# Fitting a nanobody to the helices of ORF006

A surface that mixes oily and charged groups asks two things of a binder: cover the hydrophobic side chains, and offer partners to the polar groups that lose their water. This site on ORF006, from Betabaculovirus, poses that problem across helices and neighboring loops. Every structure and binding outcome here comes from a model, and none is measured.

Target: MSTIAEPSVALDCHEQEIWTRICEMFTYLSRVDDMDEEQWRMIKVLSDGFIALMETSNKSQVLNVLYDLLYKYVERSQNYNDII

Starting nanobody: QVQLVESGGGLVQAGGSLRLSCAVSGRTSSRYDVGWFRQAPGKEREFVAGIDWSDGDTYVADSAKGRFTISRDNAKNSVYLQMDSLKPEDTALYYCAAGNVQHRLWQYLPGVVGYWGQGTQVTVSS

In silico complex, binder last:
């Protein structure tokens, strides 16, 4: 059973890989306790970006931007090492 | 360490109403979005509604829009699902859900839900 959402628009192979990583990063972050207020705020912003991506036809650029933001956020937290 | 205890399920006739309650407790529960999923026999678990921990923004799935309302009472640490105009198709086990990822994402990524209740049965007869 897949835990990864099906996007509303078609993705090429590269975009699909980025999508999978975004979903995995969100899944990991969902289980982190002890987030501070700034981390909670950032997750809300990234979640809004994800929802906007589900509703847009311009997904390639939005995917890359969202992936870069998620990666930066995860890298700054101790939780990134647990994902790799 | 978040605990979710549902109540308010039962048997109701079509066209009737029920109000489900979810008591939320635990160390960091005030920062968690809370919402409801349901699972009918032979079907996958389906997002129903959610409410934002900070601003109280709500989202209701299309299948329940206009009939179900989600609300919260911060004094009681409880979230409610008011279900009106019930149909036999609403028959399901209803689960309270909580998580640190915003509830609107849950319909796309149910795996990001951090905590689940045990479920309360809602049966709608014709």
């Amino acid at each position: 059973m897949s835990t990864i959402a099906e996007p509303s628009v078609a993705l090429d192979c590269h975009e699909q890989e980025i999508w999978t990583r975004i979903c995995e990063m969100f899944t990991y972050l969902s289980r982190v306790d002890d987030m501070d207020e700034e981390q909670w705020r950032m997750i809300k912003v990234l979640s809004d970006g994800f929802i906007a991506l589900m509703e847009t036809s311009n997904k390639s650029q939005v995917l890359n931007v969202l992936y870069d933001l998620l990666y930066k956020y995860v890298e700054r937290s101790q939780n990134y090492n647990d994902i790799i | 360490q978040v605990q979710l205890v549902e109540s308010g399920g039962g048997l109701v006739q079509a066209g009737g109403s029920l109000r489900l309650s979810c008591a939320v407790s635990g160390r960091t529960s005030s920062r968690y979005d809370v919402g409801w999923f349901r699972q009918a026999p032979g079907k996958e678990r389906e997002f129903v509604a959610g409410i934002d921990w900070s601003d109280g923004d709500t989202y209701v799935a299309d299948s329940a829009k206009g009939r179900f309302t989600i609300s919260r009472d911060n004094a009681k640490n409880s979230v409610y699902l008011q279900m009106d105009s019930l149909k036999p198709e609403d028959t399901a086990l209803y689960y309270c859900a909580a998580g640190n990822v915003q509830h609107r994402l849950w319909q796309y990524l149910p795996g990001v839900v951090g905590y689940w209740g045990q479920g309360t049965q809602v049966t709608v007869s014709s």

Numbering is sequential along each chain, with no antibody scheme. At the start, the binder's CDR3 loop rests Leu105 and Leu109 against target Phe26 and Phe50, while CDR1 and CDR2 form salt bridges to target Glu37 and Lys44. Each design mutates the running best, and its mutations carry forward only if it becomes the new one.

## Design 1: L105F

The mutation is L105F, and the predicted hold on the target is looser. Binder Leu105 lies against target Phe26 and Phe50, but with phenylalanine the binder cannot be placed reliably. The rigid ring may fit poorly despite being hydrophobic.

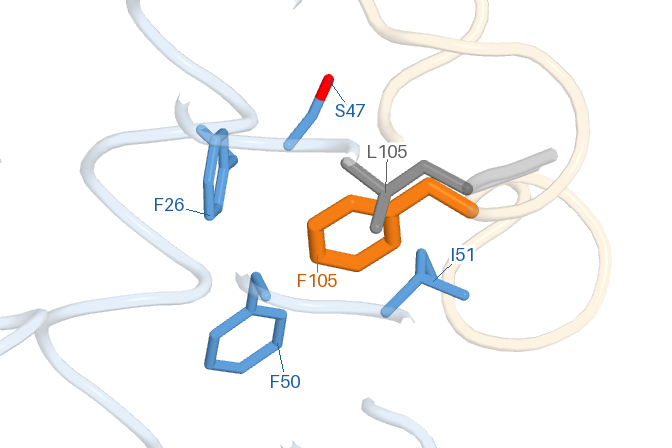
L105F near target Phe26, Phe50 and Ile51, with the old side chain gray, the new one orange and target residues blue. These views use one predicted model apiece and draw its polar contacts as dashes; the discussion ignores those that don't recur across predictions.

## Design 2: Q102N, V112A, G114R

Following Q102N, V112A and G114R in CDR3, the target is predicted to be bound better. Binder Asn102 keeps the hydrogen bond to target Asp48 and adds one from its backbone to Ser47. Binder Ala112 only grazes the surface valine covered. Binder Arg114 bonds to the backbone of target Ser30 and forms a salt bridge with target Asp33, where glycine had no stable contact.

The charge pair plausibly helps, but the mutations share the credit. This becomes the running best.

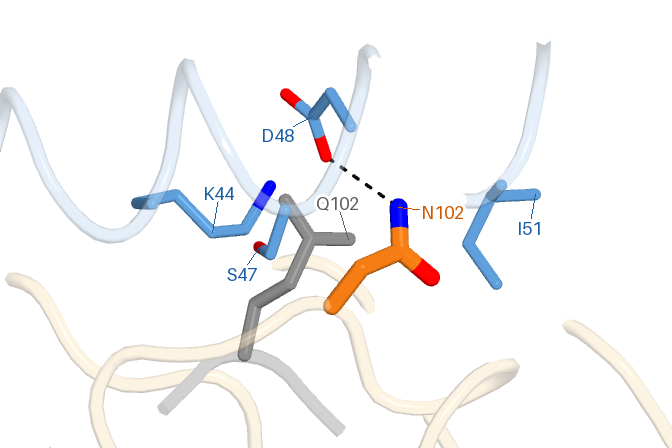
Q102N near target Ser47, Asp48 and Ile51.

## Design 3: Y108P, R114N

Consider Y108P with R114N: predicted affinity is about level with the running best, which stays. Proline gives up binder Tyr108's contacts with target Ala5 and Met54. Binder Asn114 loses the salt bridge but still bonds to target Ser30 and reaches Trp40. New CDR1 contacts, including a salt bridge to target Asp48, may compensate.

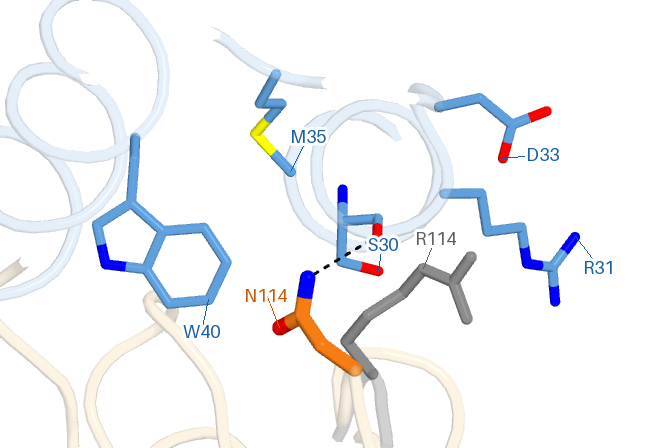
R114N near target Ser30, Asp33 and Trp40.

## Design 4: N102Q, R104G, L105G

With N102Q, R104G and L105G, modelled binding deteriorates, and no trustworthy pose emerges. The glycines strip away CDR3 side chains that covered target Phe26, Phe50 and Ile51, and may also slacken the loop. Their effect cannot be separated from that of restoring glutamine.

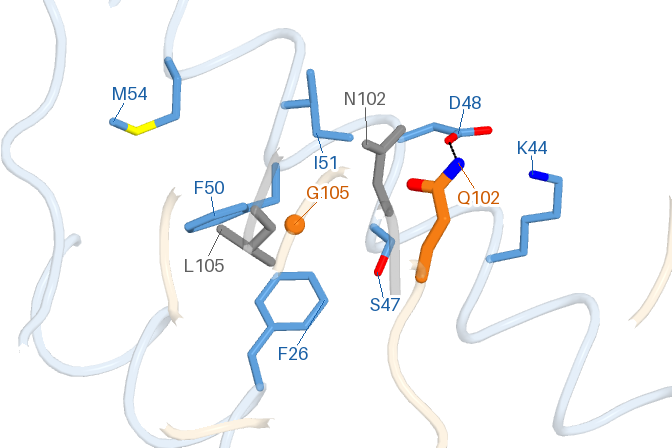
N102Q and L105G near target Phe26, Asp48 and Phe50.

## Design 5: Y32W, D33Q, V113G

Y32W, D33Q and V113G are a probable impairment to computed binding. In CDR1, Trp32 loses tyrosine's contact with target Trp40, and Gln33 touches Trp40 but lacks the charge that paired with target Lys44. Binder Gly113 drops a faint contact with target Arg31. Any of these losses could contribute.

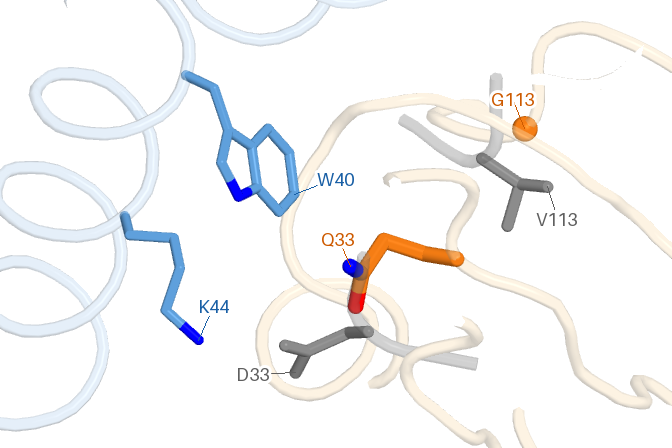
D33Q and V113G, shown with target Trp40 and Lys44.

## Design 6: R31E, A112E, Y115L

The mutations are R31E, A112E and Y115L, and the predicted hold is far looser. Binder Arg31 had leaned on target Trp40, binder Ala112 had brushed the Phe26 helix, and binder Tyr115 had no lasting contact. The new pose is uncertain, so repulsion from target Glu37 or the cost of burying a glutamate is only a guess.

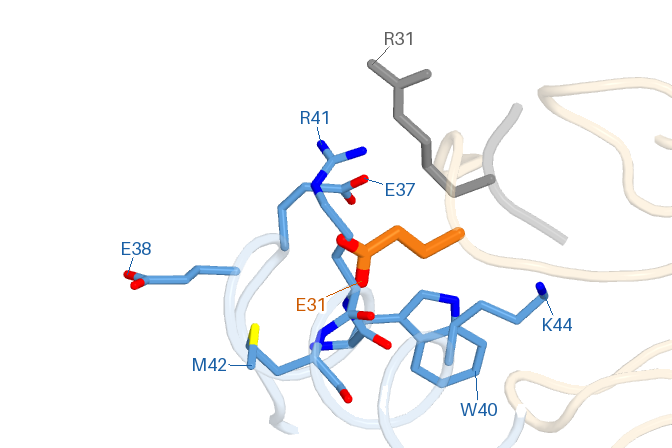
R31E laid onto the earlier design's pose, near target Glu37 and Trp40.

## Design 7: D33T, R104W, L105I

Following D33T, R104W and L105I, the target is expected to be bound worse. Binder Thr33 forfeits the salt bridge to target Lys44. Binder Trp104 touches target Ile51 as arginine did, while binder Ile105 trades Ile51 for Ser47. The lost charge or the altered branching could be responsible.

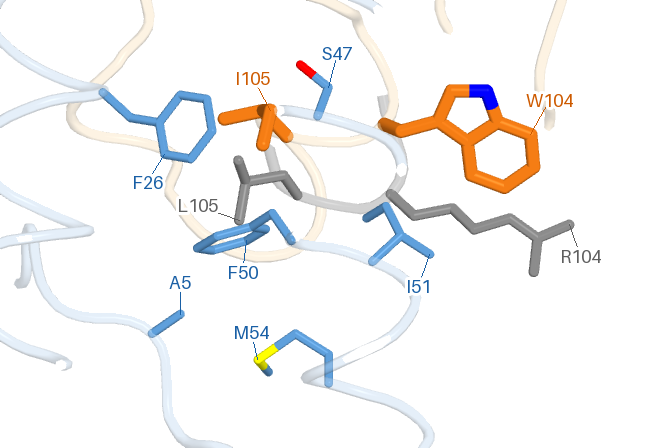
L105I and R104W near target Phe26, Phe50 and Ile51.

## Design 8: V101F

Consider V101F: relative to the running best, predicted affinity is raised. In CDR3, Val101 touched only target Ser47. Phenylalanine also reaches target Phe26, Leu29, Ser30, Trp40, Ile43 and Lys44, apparently filling a largely hydrophobic hollow between helices. The gain comes even though binder Asp52 loses its salt bridge to target Lys44. Phe101 joins the running best.

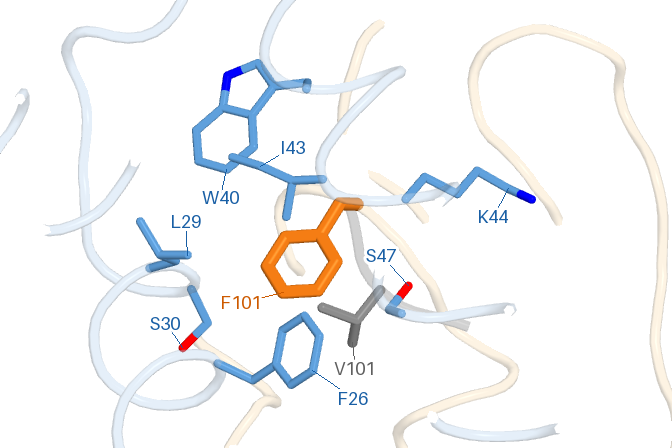
V101F among target Phe26, Leu29, Trp40 and Ile43.

## Design 9: F101H, P110Q

With F101H and P110Q, computed binding deteriorates. Binder His101 hydrogen bonds to the backbone of target Phe26 and Ser30 but leaves the helix carrying Trp40 and Ile43. A smaller, more polar ring may span the hollow less well. Binder Gln110 also loses most of proline's contact with target Met1 and Ser2.

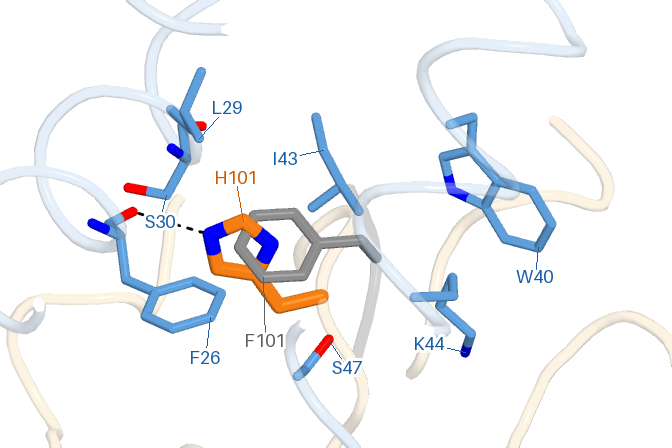
F101H among target Phe26, Ser30 and Trp40.

## Design 10: P110V

P110V alone is a probable impairment in the model. Binder Pro110 sits against Met1 and Ser2 at the target's N-terminus, whereas valine finds no consistent partner. Proline's ring restricts the backbone, which may hold CDR3 in a shape that meets this tail.

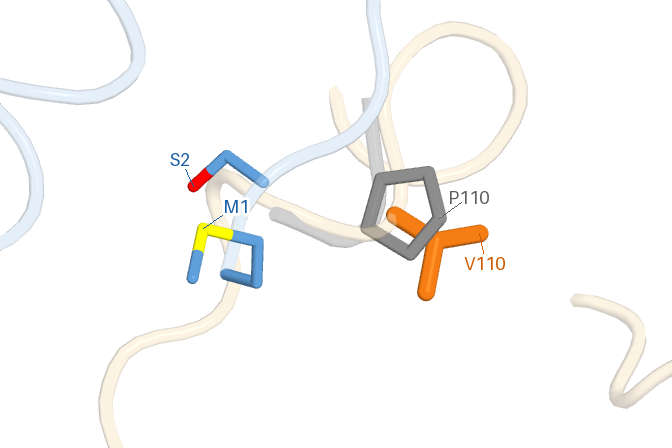
P110V with target Met1 and Ser2.

## Design 11: F101V, G111Y

The mutations are F101V and G111Y, and the predicted hold is far looser. Binder Val101 reaches only target Ser30, undoing the packing gained in design 8. Binder Tyr111 touches target Thr3 but loses glycine's backbone hydrogen bond with Ser2, which may add to the cost.

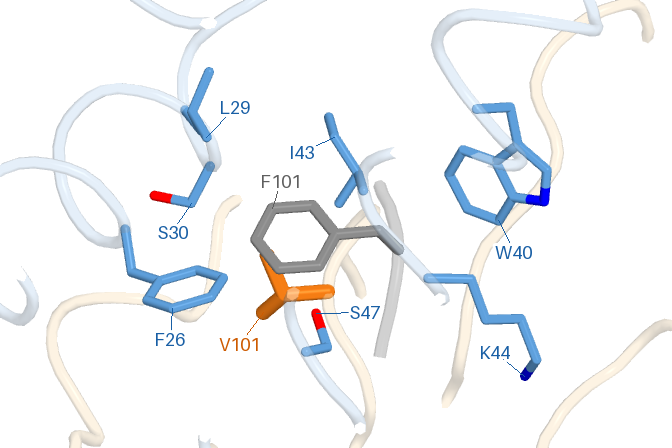
F101V among target Phe26, Ser30 and Trp40.

## Design 12: L105T

Following L105T, the target is predicted to be bound far worse. Binder Leu105 covers target Phe26, Phe50 and Ile51, while threonine retains only Phe50. A short side chain with a hydroxyl seems poorly suited to this oily patch.

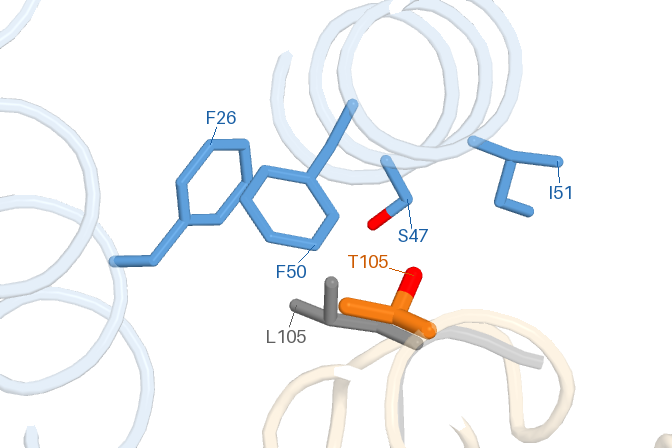
L105T near target Phe26, Phe50 and Ile51.

## Design 13: Y108F

Consider Y108F: modelled affinity is lowered. The mutation removes just a hydroxyl from CDR3, and both rings lie on target Ile51 and Met54. The contacts do not explain this result.

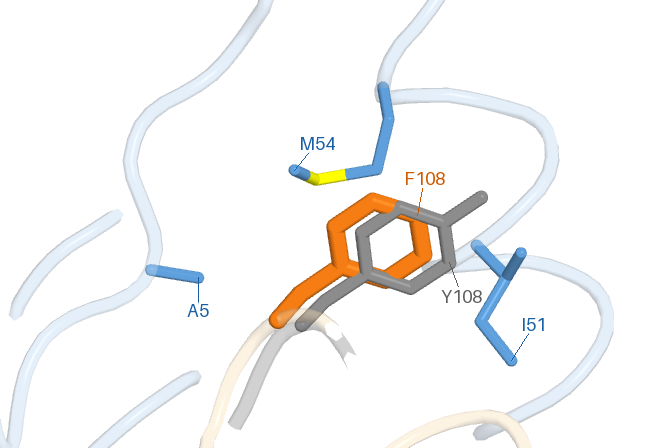
Y108F near target Ala5, Ile51 and Met54.

## Design 14: N100Y, P110M

With N100Y and P110M, predicted binding deteriorates. Binder Tyr100 stays against target Trp40 but loses asparagine's hydrogen bonds to the backbone of target Ser30 and Val32. Binder Met110 lets go of the target's N-terminus. New salt bridges elsewhere apparently fail to make up the difference.

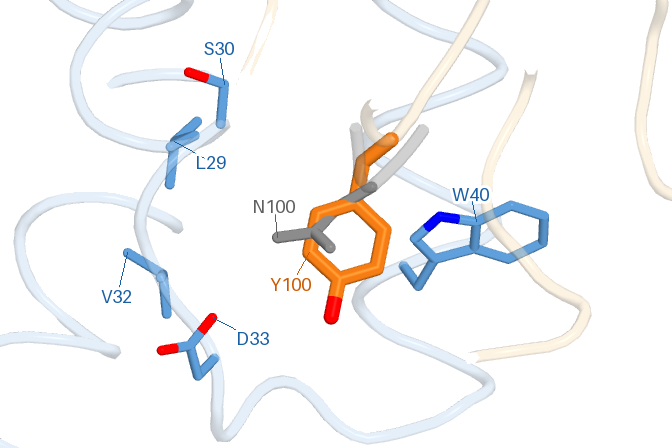
N100Y near target Ser30, Val32 and Trp40.

## Design 15: N100W, N102K

N100W and N102K are a probable impairment to modelled binding. Binder Trp100 swaps its predecessor's hydrogen bonds for one to the backbone of target Leu29, and lies along Val32, Asp33 and Met35 of the target. Binder Lys102 forms a salt bridge with target Asp48 but loses the hydrogen bond to Ser47. Binder Phe101 slips off target Trp40 and Ser47, suggesting that larger neighbors disturb its seating.

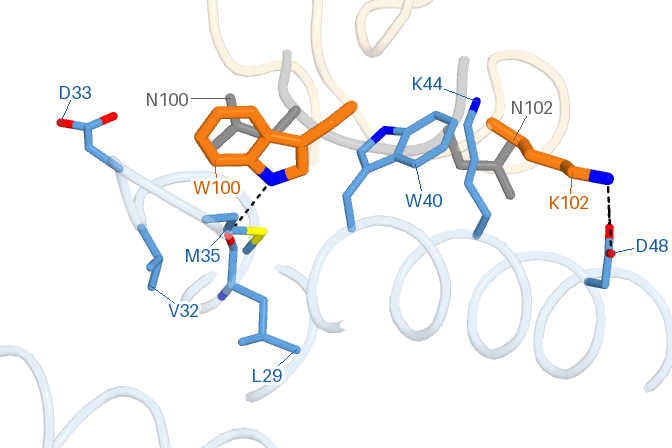
N100W and N102K near target Val32, Met35 and Asp48.

## Design 16: P110L, G111S

The mutations are P110L and G111S, and the computed hold is looser. Binder Leu110 only skims target Met1 and Thr3. Binder Ser111 gains a hydrogen bond to target Thr27 but loses the backbone pairing with Ser2. A poorer fit to the target's tail is a plausible cause.

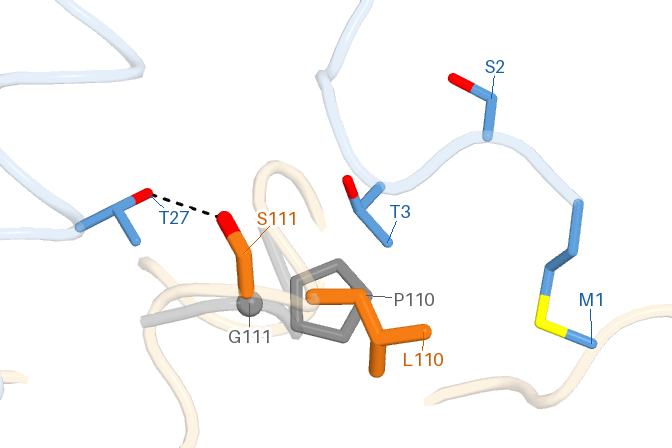
G111S and P110L near target Met1, Ser2, Thr3 and Thr27.

## Design 17: R114A

Following R114A, the target is expected to be bound worse. Binder Ala114 still touches target Arg31, but loses both the hydrogen bond to its backbone and the salt bridge with target Asp33. Polar contact with this stretch seems valuable, though design 3 suggests the charge is not always essential.

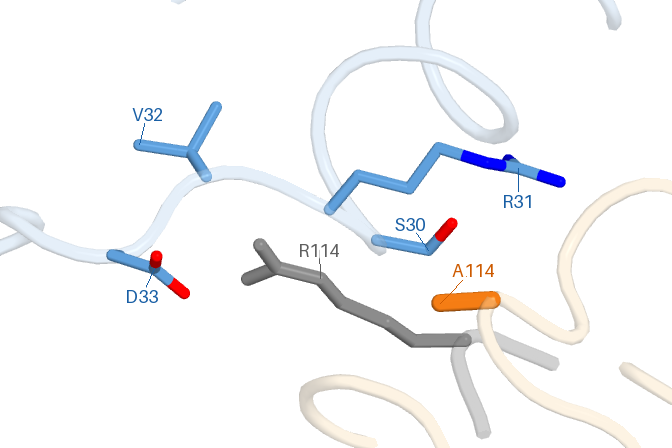
R114A near target Arg31 and Asp33.

## Design 18: L109N, G111Q

Consider L109N with G111Q: predicted affinity is sharply lowered. Binder Leu109 nestles against target Thr3, Ile4, Ala5 and Cys23. Asparagine keeps only Cys23 from that set, hydrogen bonding to its backbone and to target Thr27. Binder Gln111 still bonds to target Ser2, but no longer backbone to backbone. The new polar bonds probably cannot repay the lost hydrophobic burial, though neither mutation is tested alone.

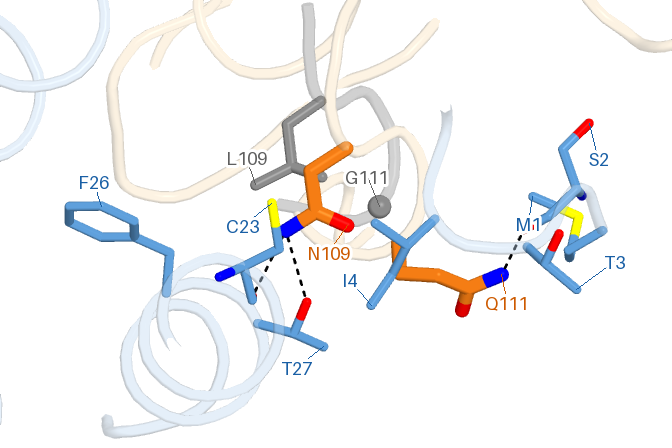
L109N and G111Q near target Ser2, Ile4, Cys23 and Thr27.

## Design 19: W53R, Q107K

With W53R and Q107K, predicted binding improves. In CDR2, Trp53 made no stable contact, whereas arginine pairs with target Glu37 and lies against Trp40. Binder position 107 has no regular partner before or after. Arg53 is the likelier contributor, although it is not isolated, and both mutations carry forward.

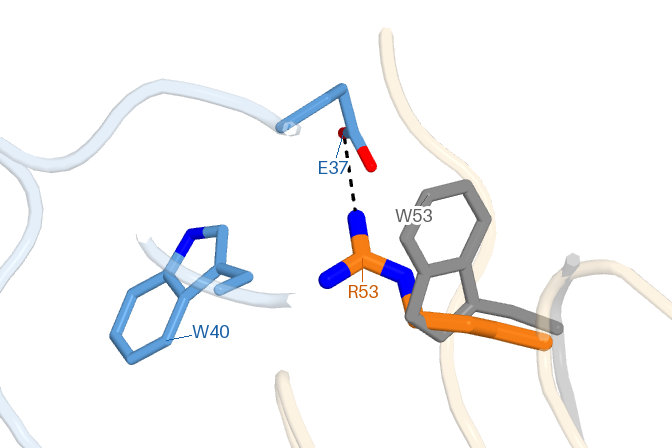
W53R near target Glu37 and Trp40.

## The resulting nanobody

Design 19 is the overall best, predicted to bind far better than the start, with a confidently modelled interface. It carries W53R, V101F, Q102N, Q107K, V112A and G114R.

Final sequence: QVQLVESGGGLVQAGGSLRLSCAVSGRTSSRYDVGWFRQAPGKEREFVAGIDRSDGDTYVADSAKGRFTISRDNAKNSVYLQMDSLKPEDTALYYCAAGNFNHRLWKYLPGAVRYWGQGTQVTVSS

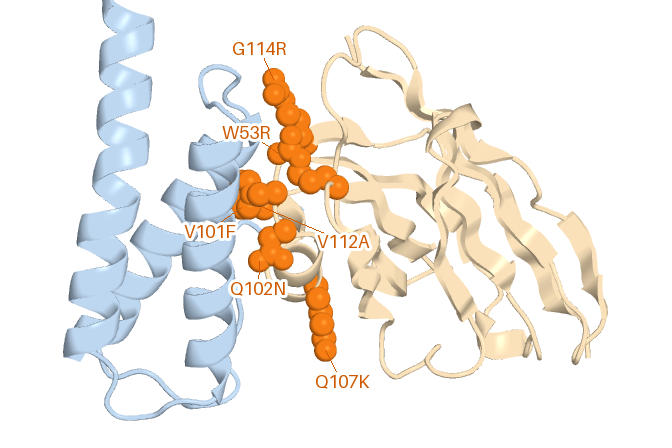
The final complex, with the target pale blue, the binder pale orange and side chains that differ from the start as orange spheres.

## What this target wants

The predictions favor a hydrophobic CDR3 core of particular shape. Binder Phe101 spans the gap between target Phe26 and Trp40, and binder Leu105 covers target Phe26, Phe50 and Ile51. Binder Tyr108 lies on target Ile51 and Met54, and binder Pro110 meets the N-terminal tail. Single mutations support each of these choices. Binder Leu109 and Gly111 also appear to secure the tail, on evidence from combined mutations.

Around that core, the favored binder has small amides at Asn100 and Asn102, and arginines facing acids: Arg114 toward target Asp33 and Arg53 toward target Glu37.

The predictions argue against shrinking the core side chains or making them polar, enlarging Leu105 to a ring, crowding Phe101, or replacing Pro110 and Gly111. They seldom reward an extra hydrogen bond or salt bridge that comes at the cost of close packing.